Engineer: The target is a DUF1275 domain-containing protein from leotiomyceta, and the sequence may be just one domain of it. The binder is a nanobody. Both chains are numbered sequentially from their first residue, so the nanobody numbers follow no antibody scheme.
Target sequence: MRDESHLRNILLPHKCHLMASRLSHLGDAISLLIAGLYTVAGQAHFTDRLTPDLASNIETMTQNTYVAFGGLGMNYAPFKQFLGAFDLGAAILLWRRPTRRAGLLTAVIGFGGGLYGQISTGKDITQVAAFLGLALVGLLCSR
Starting binder sequence: EVQLVESGGGVVQPGGSLRLSCVASRIDFSLIAMAWYRQTPGNQRDWLATIAKNGVAAYADSVKGRFTVSRDNAKNTVYLQMNSLRPEDTALYYCRDQNYGYWGQGTLVTVSS
How does this starting design sit?

Analyst: Everything here, poses and outcomes alike, comes from a structure prediction model; no assay has measured any of it. In the model, the binder covers helical target residues from T60 to A68, then Y76 to P78 and Y116 to T121, plus nearby loops. In CDR3, R96 hydrogen-bonds to target T60, Q98 to target Q63, and N99 to the backbone of target T121 and G122. CDR2 lies over target V67 through T50 and A58. The framework contributes too: W47 packs against target Q63, Y66 and Y76, while D61 and K64 make polar contacts around target N75 and Y76.

Engineer: The first candidate carries three mutations: A33H in CDR1, and Q98T and N99H in CDR3. What happens?

Analyst: The modelled interface deteriorates sharply, so the working design stays as it is. A33 packs on target T121, Q98 reaches target T60 and Q63, and N99 holds the target's 121–123 stretch. With all three replaced, the model no longer places the binder with confidence, leaving no new contacts to read. Threonine is shorter than glutamine, so it may fall short of Q63, but the three mutations can't be separated.

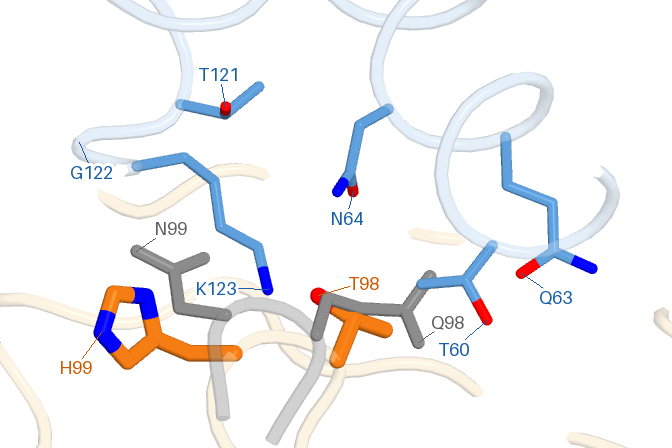
Close-up of N99H and Q98T near target T60, Q63, N64 and T121–K123, with old side chains gray, new ones orange and target residues blue. Here and below, any dashes link polar atoms that lie close in one sampled model; a bond that most other predictions lack is treated as absent in the text.

Engineer: Next, from the same working design, Y59A at the edge of CDR2 and N99K in CDR3. How does this pair fare?

Analyst: The modelled interface holds about level, and the mutations aren't kept. Y59 only grazes target Y66 and Y76, and A59 still touches Y66 lightly. K99 keeps a hydrogen bond to the backbone of target G122 but loses the links to T121 and K123. Elsewhere, binder K53 gains a bond to the backbone of target I119, while R96 loses its bond to T60. These gains and losses may roughly cancel.

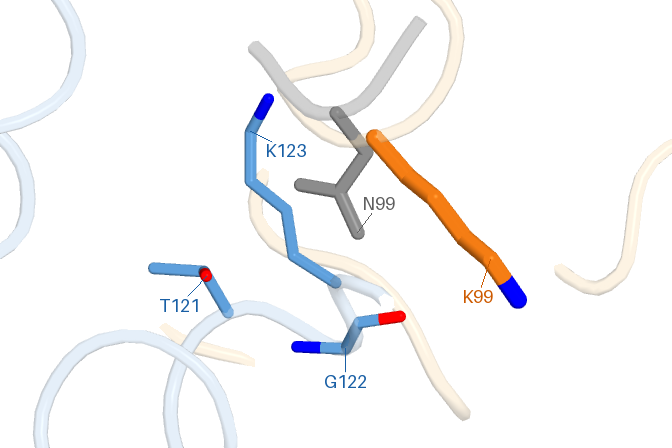
Close-up of N99K beside target T121, G122 and K123.

Engineer: What about I32F in CDR1 together with Q98P in CDR3?

Analyst: This candidate's modelled interface deteriorates by a wide margin, and the working design is unchanged. I32 has only a light touch on target T121, whereas Q98 packs on target T60 and bonds to Q63. The confident pose is lost. Proline's side chain cannot hydrogen-bond as glutamine's does, which may contribute, though I32F is never separated from it.

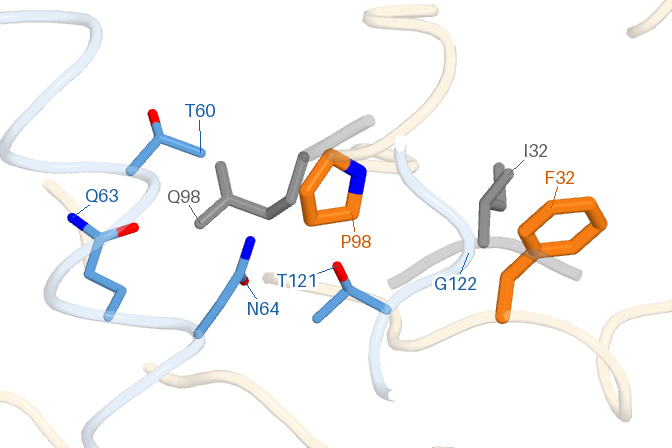
Close-up of Q98P and I32F near target T60, Q63, N64, T121 and G122.

Engineer: Now two CDR2 mutations, K53Q and V56K. K53 sits near target I119, S120 and G122, and V56 near target V67. What do they do?

Analyst: The modelled interface improves, and both mutations carry forward. Q53 hydrogen-bonds to the backbone of target S120 and packs on T121, where K53 had only brushed the surface. K56 now packs on target V67 and bonds to the backbone of A68. Lysine is longer than valine and carries a polar tip, so it plausibly serves both contacts. A33 loses its backbone hydrogen bond with T121, and the share due to each mutation is unknown.

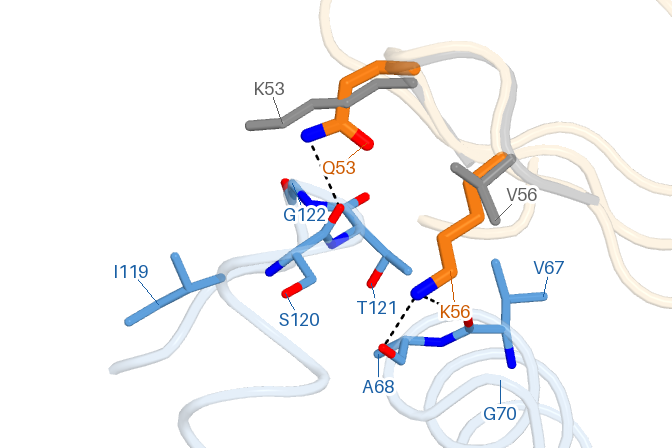
Close-up of K53Q and V56K near target V67, A68, G70 and I119–G122.

Engineer: On that updated design, a candidate combines L31M in CDR1, Y59H in CDR2 and Q98M in CDR3. What is the result?

Analyst: A large deterioration in the modelled interface, so none of these is kept. L31 and Y59 make only slight contacts, with target T121 and G122 and with target Y66 and Y76 respectively. Q98 has a defined hydrogen bond to target Q63. Methionine is nonpolar and cannot replace that bond, a possible factor, but the pose is too uncertain to show where each new side chain goes.

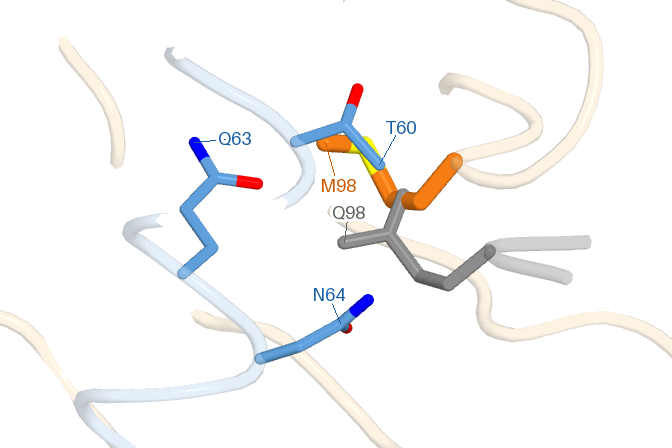
Close-up of Q98M near target T60, Q63 and N64.

Engineer: And I32P in CDR1, Q53K in CDR2, which restores the starting lysine, and Q98L in CDR3?

Analyst: Again the modelled interface deteriorates greatly, and the working design stands. Before the change, Q53 bonds to the backbone of target S120, Q98 bonds to target Q63, and I32 lies lightly against T121. None of these can be traced afterwards, because the predicted placement is no longer reliable. Leucine at 98 lacks a polar group for Q63; that may matter, but proline in CDR1 is an equally open suspect.

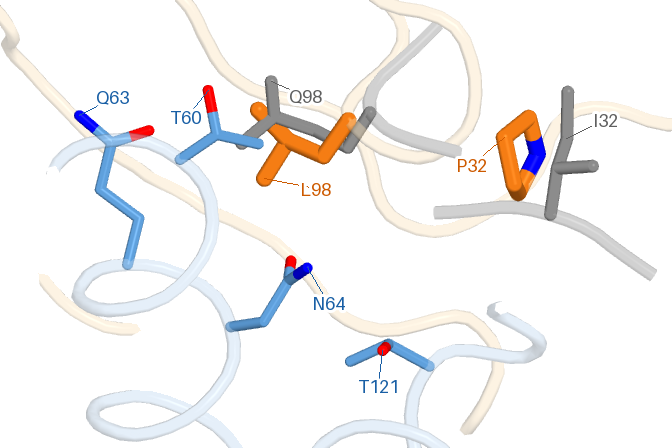
Close-up of Q98L and I32P near target T60, Q63, N64 and T121.

Engineer: The next candidate keeps Q53 and brings A52S in CDR2 with Q98L and N99R in CDR3. How does it compare?

Analyst: It falls far behind: the modelled interface deteriorates and nothing is adopted. A52 has a faint contact with target V67, S120 and T121, while N99 bonds to the backbone of T121 and G122 and packs on K123. No trustworthy new pose exists. Arginine at 99 would put positive charge near target K123, a possible source of repulsion, but K99 held level in its own pairing, so charge alone is a weak explanation.

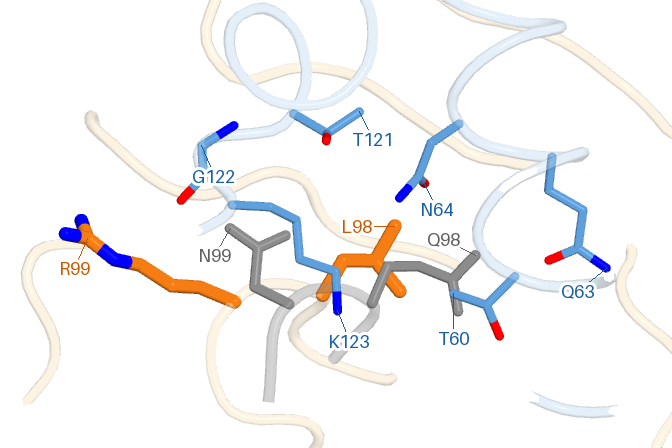
Close-up of N99R and Q98L near target T60, Q63, N64 and T121–K123.

Engineer: Consider three CDR2 mutations: A52H, Q53R and Y59G. Where does that leave the interface?

Analyst: The modelled interface improves, and all three join the working design. H52 turns a faint contact into a broad one: it packs on target N64, V67, A68, S120 and T121, and hydrogen-bonds to S120 and to the backbone of N64. Histidine is larger than alanine and polar, which likely helps it do both. R53 switches its bond to the backbone of target I119, and G59 still grazes Y66. N99 gives up its bonds to G122 and K123, and Q44 its bond to D48, so the gain comes at some cost.

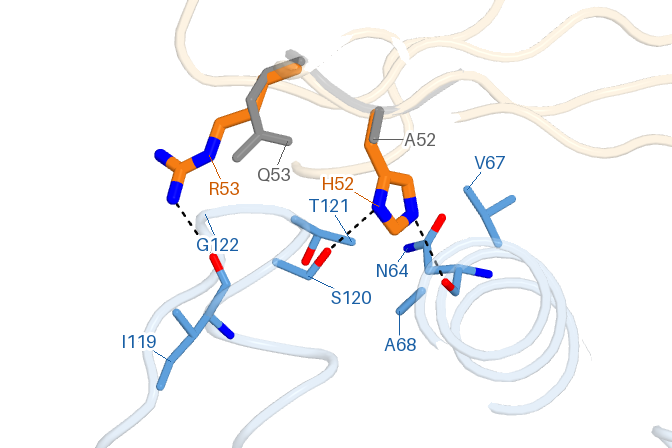
Close-up of A52H and Q53R near target N64, V67, A68 and I119–G122.

Engineer: Staying in CDR2, what do T50V, R53H and K56T do together?

Analyst: The modelled interface deteriorates strongly, and the three are dropped. Yet many contacts survive: V50 packs on target Q63 and V67, H53 bonds to the backbone of S120 instead of I119, and T56 still packs on V67. The clear loss is K56's bond to the backbone of target A68, perhaps because threonine is shorter. That alone doesn't explain so large a drop.

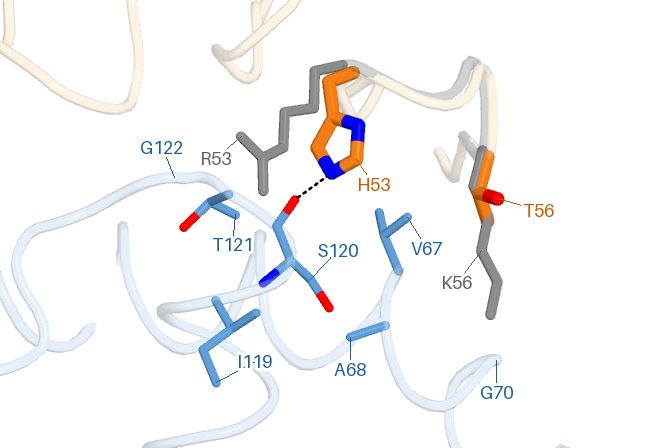
Close-up of R53H and K56T near target V67, A68, G70 and I119–G122.

Engineer: Then H52N in CDR2, with R96T and N99D in CDR3?

Analyst: Here the modelled interface deteriorates plainly, though less severely, and the working design remains. N52 keeps only its packing on target V67, losing the rest of H52's network. T96 loses the bond to target T60, and D99 packs on K123 without bonding to T121. Q98 gains a backbone hydrogen bond to K123, which doesn't offset this. Asparagine's smaller side chain may cover less of the surface, but the three losses come together.

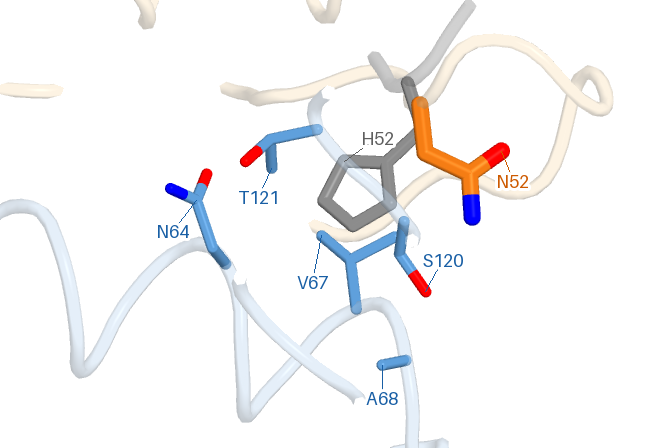
Close-up of H52N near target N64, V67, A68, S120 and T121.

Engineer: What about K56A, A57T and G59Y, the last restoring the starting tyrosine?

Analyst: The modelled interface deteriorates heavily; K56, A57 and G59 all stay. A56 merely grazes target V67 and loses the bond to A68, as expected of a short, nonpolar side chain. T57 has no steady contact, and Y59 adds only a light touch on Y76. H52 also changes, losing its contacts with target N64 and A68 while gaining a bond to the backbone of S120.

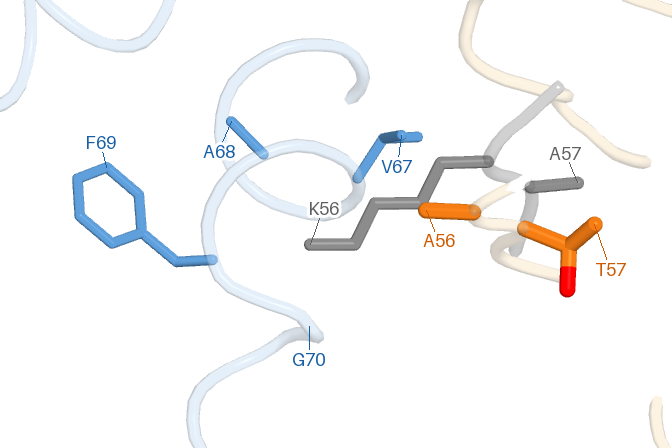
Close-up of K56A and A57T near target V67, A68, F69 and G70.

Engineer: Now L31G in CDR1, N54S in CDR2 and Y100N in CDR3. L31 grazes target T121 and G122; the other two have no steady target contact. What changes?

Analyst: The modelled interface improves, and all three mutations are carried forward. The contacts don't explain why. G31 touches the same two target residues as lightly as before, S54 and N100 still make no steady contact, and Q98 even loses a hydrogen bond to target N64. Which mutation matters is unknown.

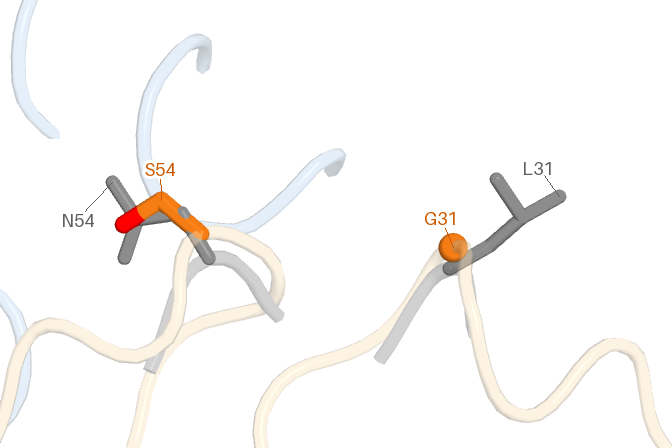
Close-up of L31G and N54S, with no target residue close enough to be drawn.

Engineer: With those included, how does K56S in CDR2 plus N99H in CDR3 do?

Analyst: Much worse: the modelled interface deteriorates, and the pair is rejected. S56 is reduced to a light touch on target V67, probably because serine is too short to replace lysine. H99 does find partners, bonding to the backbone of target G122 and K123 and packing on both, but it gives up T121. H52 meanwhile loses its packing on N64 and its bond to S120.

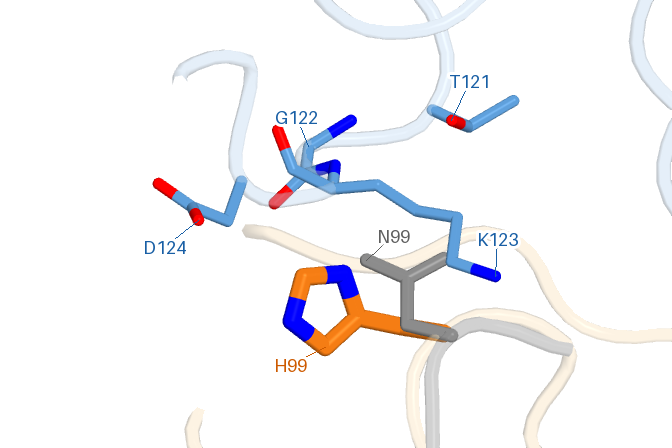
Close-up of N99H near target T121, G122, K123 and D124.

Engineer: Next come T50D, H52R and R53H, all in CDR2. What is their effect?

Analyst: The modelled interface deteriorates drastically, leaving the working design intact. T50 packs on target V67, H52 holds its wide network, and R53 bonds to the backbone of I119 and packs on G122. The confident pose vanishes with the trio. Aspartate would set a negative charge against nonpolar V67, a plausible penalty, but the other two mutations may share the blame.

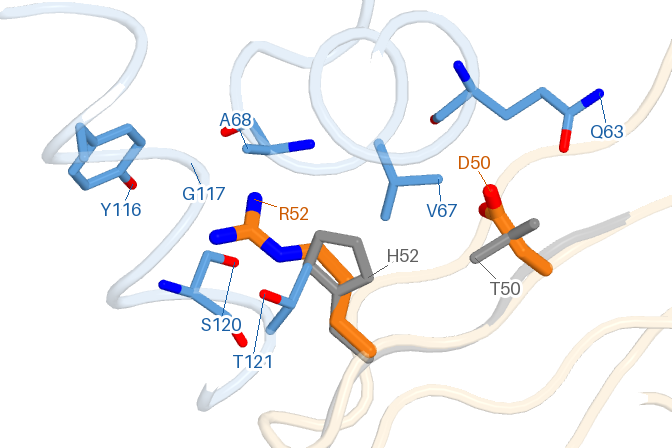
Close-up of H52R and T50D, laid onto the earlier design's pose, near target Q63, V67, A68, Y116, G117, S120 and T121.

Engineer: And G31F and A33H in CDR1, with R96L in CDR3?

Analyst: The modelled interface deteriorates severely, so the working design keeps G31, A33 and R96. A33 packs on target T121, and R96 hydrogen-bonds to target T60. Leucine cannot make that bond, which may contribute. The new placement is unreliable, so the effects of the two larger CDR1 side chains cannot be read separately.

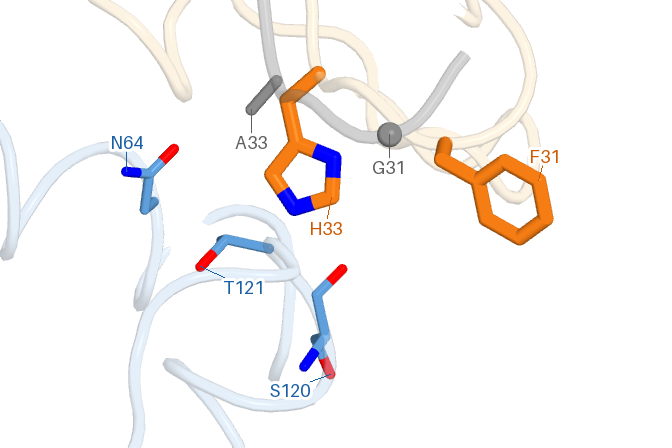
Close-up of A33H and G31F near target N64, S120 and T121.

Engineer: Which design stands as the overall best?

Analyst: The one with L31G, A52H, K53R, N54S, V56K, Y59G and Y100N relative to the start. Its modelled interface is far better than the starting one, though confidence in it is only moderate, and whether it binds is unknown.
Final binder sequence: EVQLVESGGGVVQPGGSLRLSCVASRIDFSGIAMAWYRQTPGNQRDWLATIHRSGKAAGADSVKGRFTVSRDNAKNTVYLQMNSLRPEDTALYYCRDQNNGYWGQGTLVTVSS

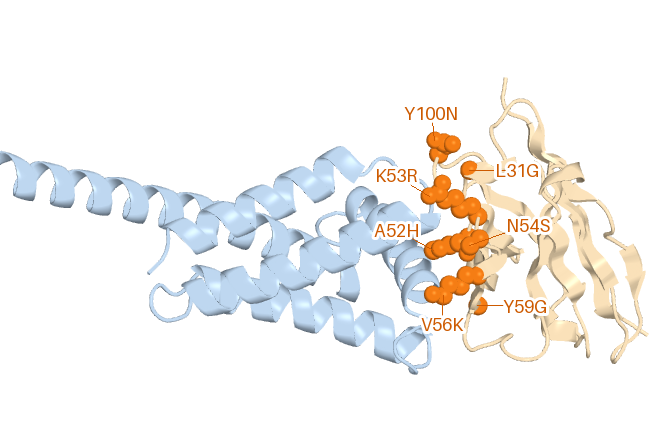
The whole final complex, with the target pale blue, the binder pale orange and the side chains that differ from the start shown as orange spheres.

Engineer: What does this target want from a binder?

Analyst: The predictions favor a CDR2 that works the groove of contacts around target N64, V67, A68 and S120. Position 52 suits histidine, which is big enough to pack and polar enough to bond; serine, asparagine and arginine all appear in losing candidates, though never alone. Position 56 favors lysine, since alanine, serine and threonine each lose the bond to A68, again in company. At 53, glutamine and arginine both feature in improvements, while histidine appears only in losses. T50 is best left alone on present evidence.

Engineer: And outside CDR2?

Analyst: In CDR3, keep Q98 for target Q63: threonine, proline, methionine and leucine all accompany large losses. R96 for target T60 and N99 for T121 and K123 also look worth keeping, although N99K comes out level. In CDR1, small A33 fits against T121, and histidine there loses twice in mixed candidates. Glycine is tolerated at 31 and 59, where contacts are light. Framework residues Y37, W47, D61 and K64 carry predicted contacts but are never varied, so their importance is inferred. Above all, the predictions favor avoiding side chains that are too short or nonpolar where a hydrogen bond is needed, and treating every lesson from a combined candidate as provisional.